# Fitting an antibody Fv to lipid-A-disaccharide synthase

A surface that mixes hydrophobic and charged groups poses a double problem. A binder must cover the nonpolar side chains closely while giving the neighbouring polar groups acceptable partners. The site considered here, on a segment of lipid-A-disaccharide synthase from Gammaproteobacteria, combines a leucine-bearing helix, a short strand and acidic loops.

Target sequence: MTEQRPLTIALVAGETSGDILGAGLIRALKERVPNARFVGVAGPRMQAEGCEAWYEMEETGSDGHC

Starting Fv: VH: QVQLRESGPGLVKPSQTLSLTCTVSGDSVNNVLVIWNWIRQRPGRGLEWIGYIASGDITSYNPSLRSRIAISLETAKNQLSLRLSSVSAADTAIYYCAREGAKIEGGSISGAMDFWGQGTLVTVSS VL: DIQMTQSPSSLSASVGDRVTITCRASHNIGSALNWYQQKPGKAPKLLIYAASYLQSGVPSRFSGSGSRTDFTLTISSLQPEDFAAYYCQQTESSSYTFGQGTRLEIK

Backbone model:
């Protein structure tokens, strides 16, 4: 079995607690899928786990929820 | 099966520190998919969130109580604790601990308190 | 702080009635809204998470709807065991808040 192509997983988290839980999810998933790529709407804790954020904070509160 | 049980003194004198322990079975207090919460309910009142702690000692506290709250994890005993300093009669309440599990729907991540302790009454009285 | 305002504060209804309880947030909270039921002398129980998803083991007569600031809990056909207090709760901000509660009583 050769899984050369990374799996991309899109996540959307709210402000603080969604970021905490999202970071925990990324850590747990890395144990099962070591080469997975994580992208989406992510706070600093998810980004520290390697999640690539799609955009920065918006004035309308649309970051991570819309 | 996850279970939570609050314990501590039922009576505390004014100006002292209220100390409570929540003992967790069926899960680890270091579970990265969980946030551990304290909530209280004063007589005749609704639910009031006190604060939470997550793995890595990440805390958040109710701003109206923040200067008086300390929440910590005791991993060796699989417990979390609440300390509330300088108590008065206004702190008389039933105190609950609750497990906030990760909820994932369509890639969106949020939390909800899906397991609660039975609650413990703390009375602040001379 | 995000304030959560429930309406009504209390409600009398009969078995079989359709009941709606509303929750309004002072700020846009997206779908970061949970509903809890509390019976006298008991701990709260999760009913609905993320505004509209039914928690495992909760009867299908319970449903949730809404987003951003306006949310509704509906009981499609009220049962005797549904007489309780109901609370909404936001988890959007780092400082969680509950609504003040709605008492649902038997008529």
């Amino acid at each position: 079995m050769t899984e050369q192509r990374p799996l991309t997983i899109a996540l959307v988290a709210g402000e603080t607690s969604g970021d905490i839980l999202g970071a925990g999810l990324i850590r747990a998933l890395k144990e099962r899928v070591p080469n997975a790529r994580f992208v989406g709407v992510a706070g600093p804790r998810m980004q520290a786990e390697g999640c690539e954020a799609w955009y920065e904070m918006e004035e309308t509160g649309s970051d991570g929820h819309c | 099966q996850v279970q939570l049980r609050e314990s501590g003194p039922g009576l505390v004198k004014p100006s002292q520190t209220l100390s409570l322990t929540c003992t967790v079975s069926g899960d680890s207090v270091n579970n990265v998919l969980v946030i551990w919460n304290w909530i209280r309910q004063r007589p005749g009142r609704g639910l009031e969130w006190i604060g939470y702690i997550a793995s890595g000692d990440i805390t958040s506290y109710n701003p109206s109580l923040r200067s008086r709250i300390a929440i910590s994890l005791e991993t060796a005993k699989n417990q979390l604790s609440l300390r509330l300093s300088s108590v008065s009669a206004a702190d008389t309440a039933i105190y609950y601990c609750a497990r906030e599990g990760a909820k994932i729907e369509g890639g969106s991540i949020s939390g909800a308190m899906d397991f609660w302790g039975q609650g413990t009454l703390v009375t602040v009285s001379s | 702080d995000i304030q959560m305002t429930q309406s009504p504060s209390s409600l009398s209804a009969s078995v079989g009635d359709r009941v709606t309880i509303t929750c309004r947030a002072s700020h846009n909270i997206g779908s970061a809204l949970n509903w809890y039921q509390q019976k006298p002398g008991k701990a709260p129980k999760l009913l609905i998470y993320a505004a509209s998803y039914l928690q495992s083991g909760v009867p299908s007569r319970f449903s949730g709807s809404g987003s951003r600031t306006d949310f509704t809990l509906t009981i499609s056909s009220l049962q005797p065991e549904d007489f309780a207090a109901y609370y909404c709760q936001q988890t959007e901000s780092s400082s969680y808040t509950f609504g003040q509660g709605t008492r649902l009583e038997i008529k």

Every structure and binding outcome below comes from computation, not from experiment. Residues are numbered sequentially along each chain, without an antibody numbering scheme. Binder residues are marked VH or VL, and all others belong to the target.

In the starting model, the VH loops cover the helical residues I20, L21, G24 and L25, while VH G107 and VH I109 form backbone hydrogen bonds with V12 in the strand. CDR-L3 of VL lies against E15, T16 and S17. Each step mutates the reference, meaning the best design so far, which is initially the starting Fv.

## Step 1: VH E100->Y + VL E92->S

Against the target, the VH E100->Y + VL E92->S form is predicted to perform better than the reference. In CDR-H3, VH E100 only grazes S17 and L21, whereas the tyrosine packs against L21. In CDR-L3, VL E92 holds a negative charge near E15, and the neutral serine barely reaches that residue. Elsewhere, VH I109 trades L21 and L25 for G18 and M46, and VH L33 loses G24.

Covering a leucine and relieving charge repulsion are both plausible benefits, but their shares cannot be separated. Both mutations enter the reference.

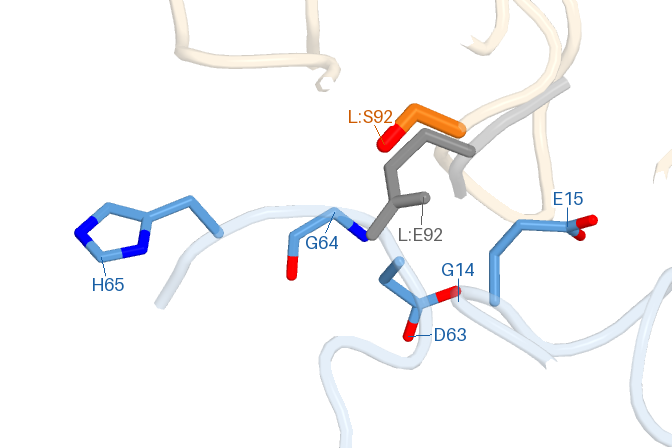
VL E92->S near target E15, D63 and H65, with the old side chain in gray, the new one in orange and target residues in blue. Here and below, any dashes link polar atoms that lie close in one sampled model; the text follows the consensus of the predictions, so the two can differ.

## Step 2: VL T91->H

In the VL T91->H variant, the predicted bond with the target is stronger than in the reference. The threonine, in CDR-L3, only brushes E15 and S17, but histidine hydrogen-bonds to E15. VL S94 also packs against T16, and VH I109 regains L21 while releasing M46. An imidazole reaches farther than a threonine hydroxyl and can donate a hydrogen bond to a carboxylate, which probably explains the gain. The histidine is carried forward.

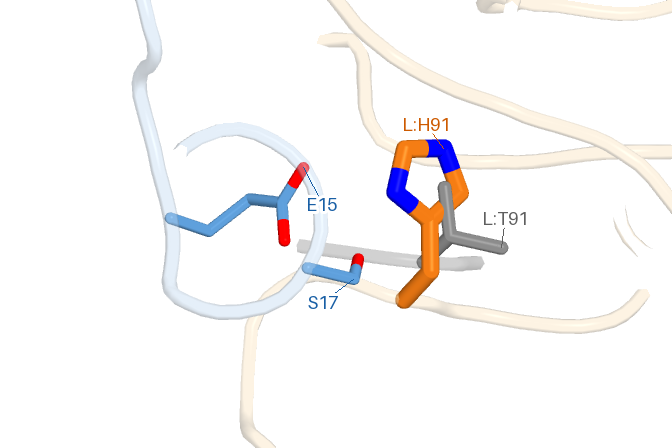
VL T91->H with target E15 and S17.

## Step 3: VH I109->V

There is reason to expect that VH I109->V makes binding neither stronger nor weaker. This CDR-H3 isoleucine lies between strand and helix, against L11, G18, L21 and G22. Valine, shorter by one carbon, gives up L11 and G18 but keeps the remaining packing and the backbone hydrogen bond to V12. Those retained interactions appear sufficient. The reference is unchanged.

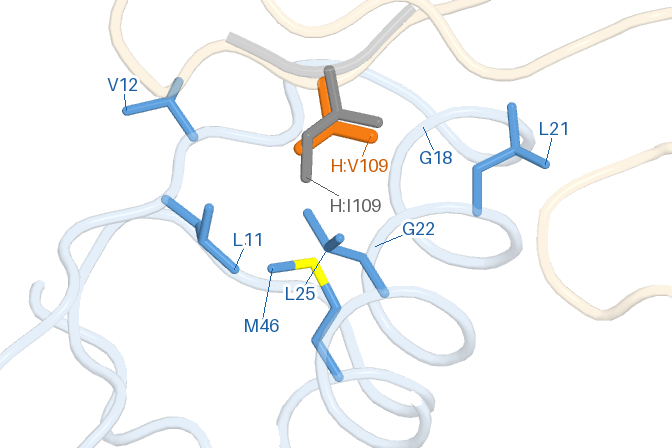
VH I109->V among target L11, V12, G18, L21 and G22.

## Step 4: VH L33->V + VH Y100->F + VH I109->V + VL N28->L

The form combining VH L33->V, VH Y100->F, VH I109->V and VL N28->L is predicted to outperform the reference. In CDR-H1, VH V33 packs against both G24 and L25, where leucine meets only L25. VH F100, lacking the tyrosine hydroxyl, keeps L21 and adds S17. VH V109 here preserves the isoleucine's contacts, and VL position 28, in CDR-L1, has no consistent target contact with either residue.

A closer fit along the helix is a reasonable explanation, although no single mutation can take the credit. All four pass into the new reference.

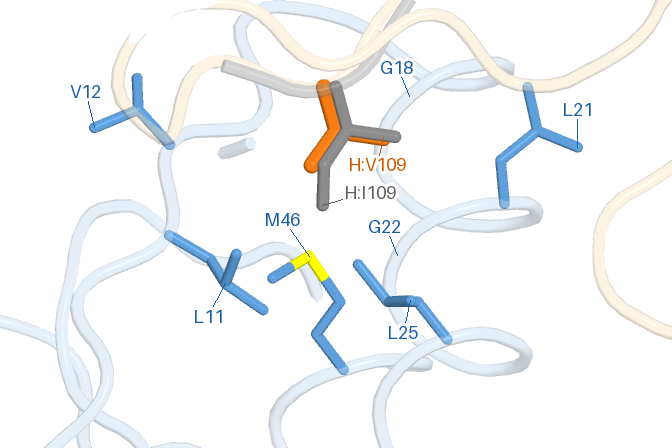
VH I109->V, one of this step's mutations, beside target L11, V12, G18, L21 and G22.

## Step 5: VL H91->T

In the VL H91->T variant, the modelled bond with the target is far weaker than in the reference. Threonine merely grazes E15 and S17, so the hydrogen bond to E15 disappears, as does the packing of VL S94 on T16. This mirrors step 2 and suggests that the histidine both pairs with the carboxylate and holds CDR-L3 in place. VL H91 stays.

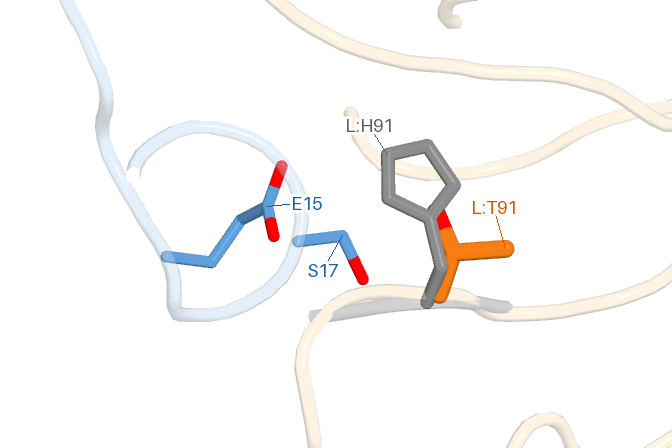
VL H91->T with target E15 and S17.

## Step 6: VH A102->I

VH A102->I is expected to leave binding about the same. The alanine in CDR-H3 packs against L21, and isoleucine extends to L25 as well, but VH V109 loses G22. Extra hydrophobic bulk seems to redistribute the packing without improving it. The reference keeps alanine.

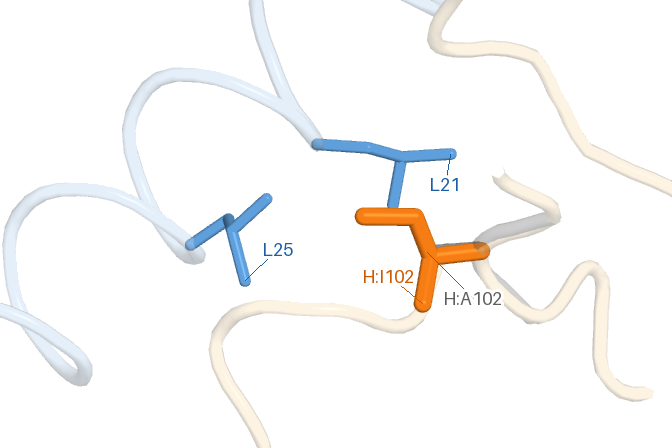
VH A102->I beside target L21 and L25.

## Step 7: VH V32->L + VL I29->N

The VH V32->L + VL I29->N form is predicted to perform on a par with the reference. In CDR-H1, leucine keeps the valine's contact with G24 and also reaches R27. In CDR-L1, asparagine brushes G14, where isoleucine has no steady target contact. These additions may be too peripheral to matter, and neither mutation is kept.

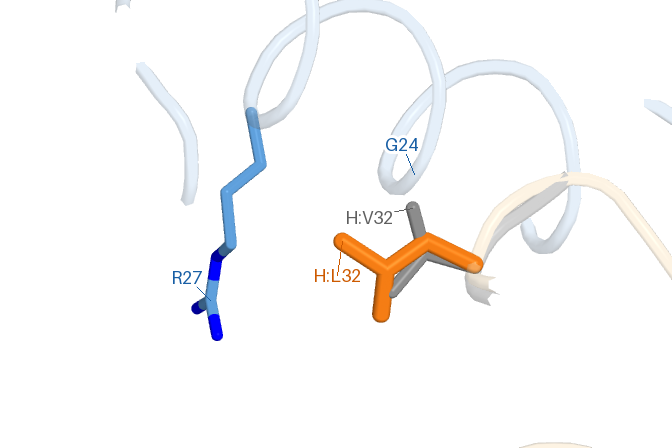
VH V32->L beside target G24 and R27.

## Step 8: VH V32->R + VH V34->R

With VH V32->R + VH V34->R, the computed bond with the target is about as strong as in the reference. VH R32 retains G24 and packs against R27, though this brings like charges together. VH R34, also in CDR-H1, only skims L21, as the valine does. Added packing may offset the repulsion, or the flexible side chains may keep their charges solvated. The reference stands.

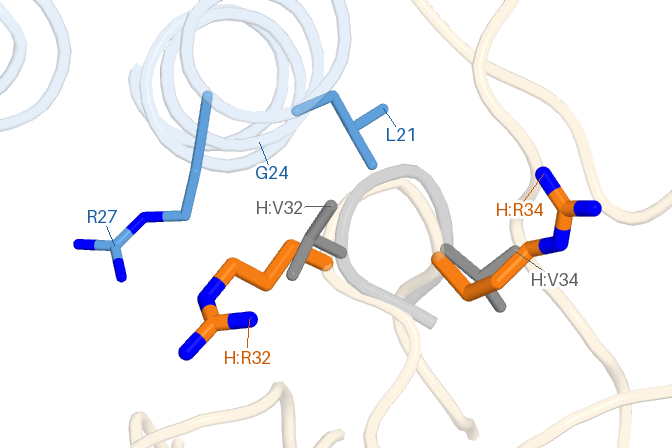
VH V32->R + VH V34->R with target L21, G24 and R27.

## Step 9: VH V109->I + VL H91->T

There is reason to expect that VH V109->I + VL H91->T makes binding much weaker. Isoleucine keeps the valine's contacts and adds M46, but threonine forfeits the hydrogen bond to E15, and VL S94 again leaves T16. Since VL H91->T alone produces a large predicted loss in step 5, it is the likely cause, and the extra packing does not compensate. The pair is discarded.

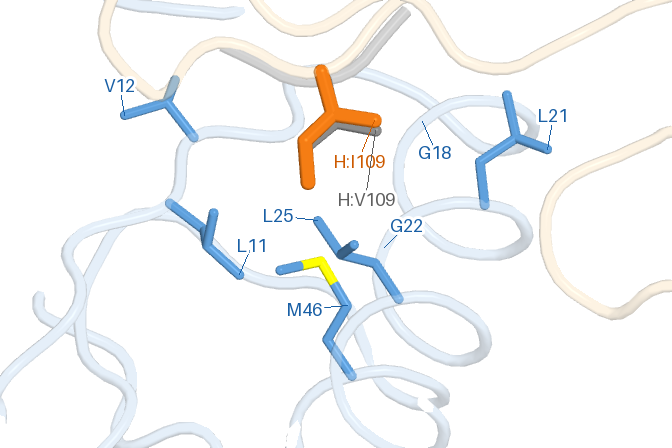
VH V109->I among target L11, V12, L21 and M46.

## Step 10: VL S93->N

Against the target, the VL S93->N form is predicted to match the reference. This CDR-L3 serine barely meets D63, and asparagine instead barely meets S17. Neither forms a hydrogen bond with the target, so the exchange probably has little to gain or lose. Serine remains.

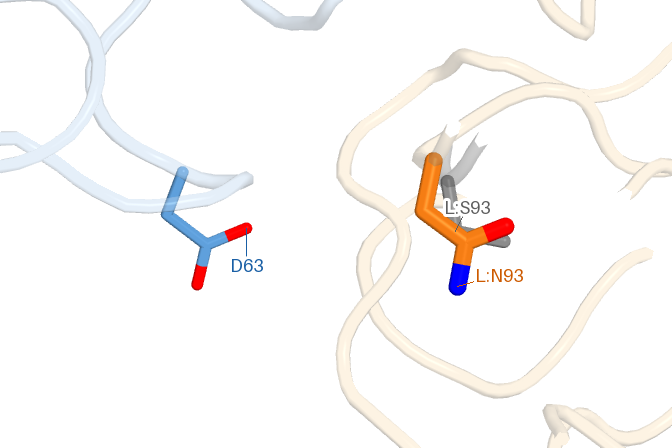
VL S93->N near target D63.

## Step 11: VH S108->Y

In the VH S108->Y variant, the predicted bond is about as strong as in the reference. Tyrosine turns a glancing CDR-H3 contact with V12 into packing. An aromatic ring suits a valine neighbour, yet the contacts do not explain why no benefit follows. The mutation is not adopted.

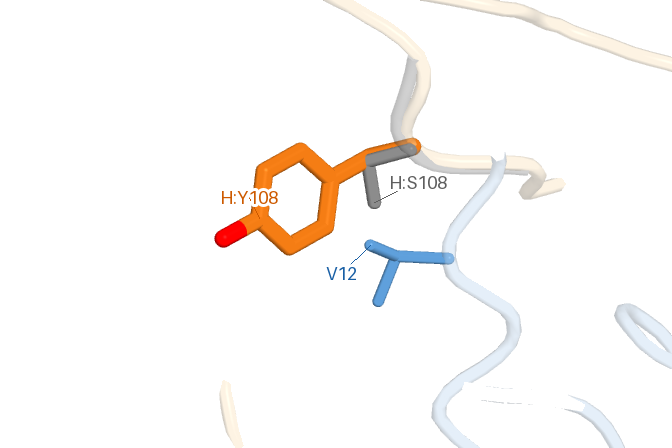
VH S108->Y beside target V12.

## Step 12: VL S92->G + VL S93->G

VL S92->G + VL S93->G is expected to make binding neither stronger nor weaker. The serines lightly touch E15, S62 and D63, and the glycines lightly touch E15 and T16. VL S94 loses its packing on T16, which suggests that this loss alone does not account for steps 5 and 9. The reference keeps both serines.

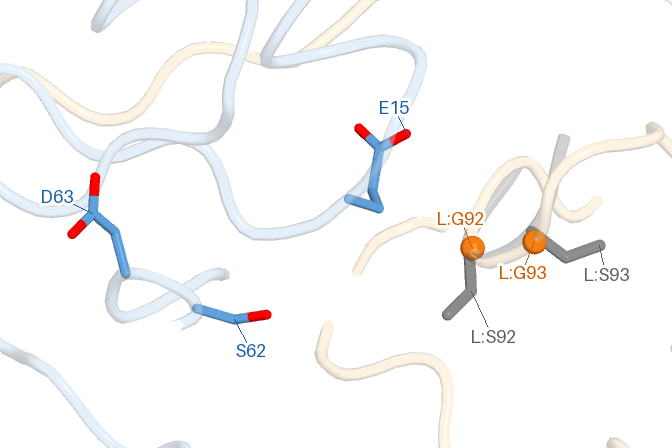
VL S92->G + VL S93->G near target E15, S62 and D63.

## Step 13: VL S92->H

The VL S92->H form is predicted to perform level with the reference. Where serine skims E15 and S62, histidine skims G14, E15, T16 and G64, and VH V109 loses L11. Unlike VL H91, this histidine makes no hydrogen bond to E15, so the value of an imidazole apparently depends on its placement. Serine is retained.

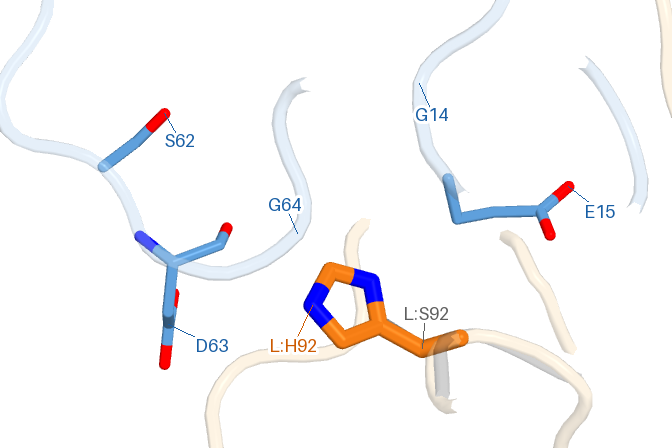
VL S92->H near target G14, E15, S62 and G64.

## Step 14: VH A102->R + VH G107->N

In the VH A102->R + VH G107->N variant, the modelled bond is weaker than in the reference. Arginine packs against L25 instead of L21. Asparagine keeps the backbone hydrogen bond to V12, packs against A10 and hydrogen-bonds to its backbone. However, VH I104 loses L25 and VH V109 loses G18.

A charge among the leucines may be costly, or replacing glycine may strain CDR-H3; this step cannot distinguish the two. Neither mutation is carried forward.

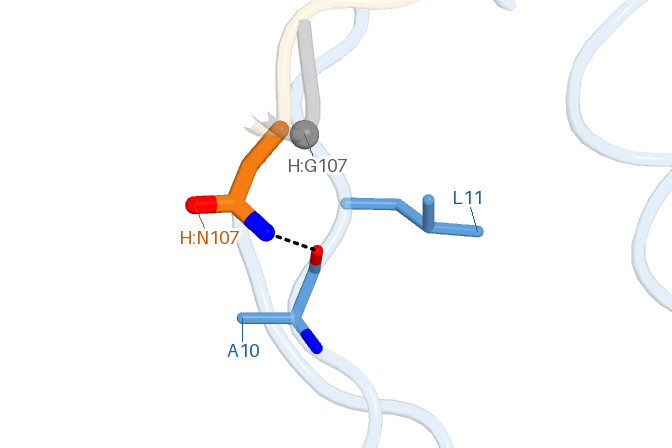
VH G107->N beside target A10 and L11.

## Step 15: VH V109->I

There is reason to expect that VH V109->I leaves binding essentially unchanged. Isoleucine gains M46 and loses L21, while keeping L11, G18, G22 and the backbone hydrogen bond to V12. As in step 3, the two branched side chains appear interchangeable. Valine stays.

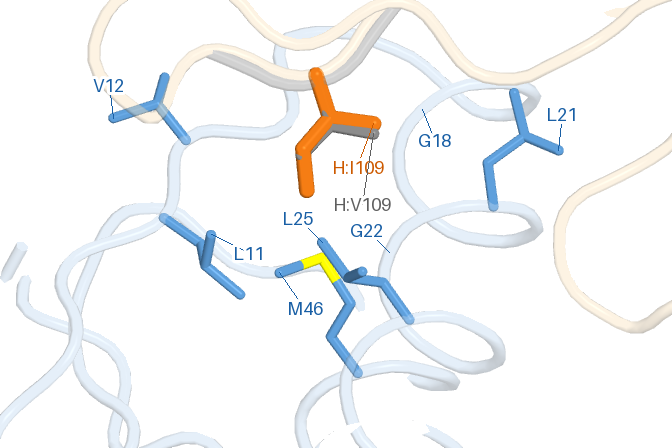
VH V109->I among target L11, V12, G18, L21, G22 and M46.

## Step 16: VH I35->L + VH Y52->W + VH F100->W + VL L28->E

The form combining VH I35->L, VH Y52->W, VH F100->W and VL L28->E is predicted to perform far worse than the reference. In CDR-H1, VH L35 keeps S17 and L21 but loses I20. In CDR-H2, VH W52 adds S17 to the tyrosine's contact with I20, and VH A54 now meets I20 too. VH W100 abandons S17 and scarcely touches L21, while VL position 28 still lacks a steady target contact.

CDR-L3 also suffers: VL H91 loses its hydrogen bond to E15, and VL S94 and VL Y96 lose their packing on T16 and S17. The bulky indoles may push the target away from this loop, although no mutation is isolated. The set is discarded.

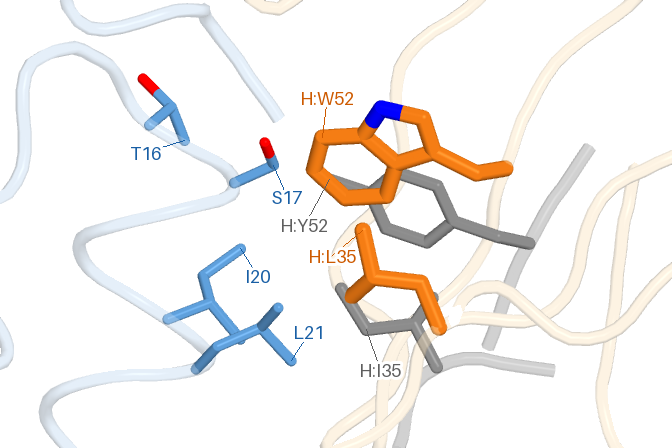
VH I35->L + VH Y52->W with target T16, S17, I20 and L21.

## The resulting design

The best design overall is the reference from step 4. Relative to the start, it carries VH L33->V + VH E100->F + VH I109->V + VL N28->L + VL T91->H + VL E92->S. It is predicted to bind far better than the starting Fv, and its interface is modelled with confidence.

Final Fv: VH: QVQLRESGPGLVKPSQTLSLTCTVSGDSVNNVVVIWNWIRQRPGRGLEWIGYIASGDITSYNPSLRSRIAISLETAKNQLSLRLSSVSAADTAIYYCARFGAKIEGGSVSGAMDFWGQGTLVTVSS VL: DIQMTQSPSSLSASVGDRVTITCRASHLIGSALNWYQQKPGKAPKLLIYAASYLQSGVPSRFSGSGSRTDFTLTISSLQPEDFAAYYCQQHSSSSYTFGQGTRLEIK

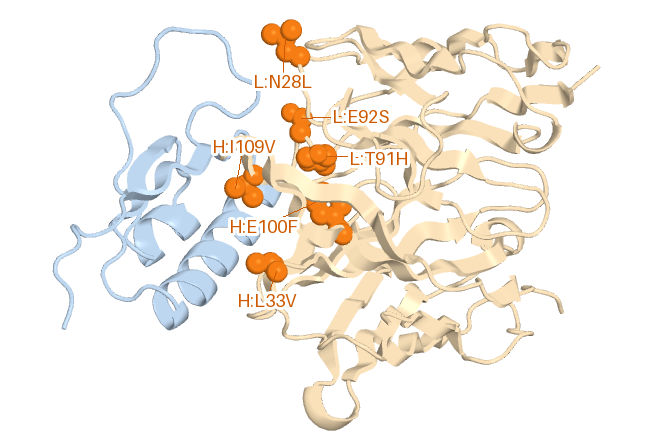
The final complex, with the target in pale blue, the binder in pale orange and the side chains that differ from the start as orange spheres.

## What this target wants from a binder

The predictions most clearly favor a well-placed hydrogen-bonding partner for E15, supplied by histidine at VL 91. Beside it, they favor a neutral residue at VL 92, although removal of the glutamate is never tested alone. VL Y96 hydrogen-bonds to S17, and VL S94 rests on T16.

Along the helix, the favored design is largely nonpolar. VH V32 and VH V33 cover G24, while VH V33 and VH I104 cover L25. VH I35, VH F100 and VH A102 surround L21, VH Y52 meets I20, and VH I58 lies against R45. At the strand, VH G107 and either valine or isoleucine at VH 109 pair with the backbone of V12.

The models argue against threonine at VL 91, against arginine at VH 102 together with asparagine at VH 107, and against the combination containing tryptophans at VH 52 and VH 100. Larger side chains at VH 32, VH 102, VH 108, VL 92 or VL 93 bring no predicted gain. The predictions therefore favor close nonpolar fit on the helix with the hydrogen bond to E15 intact.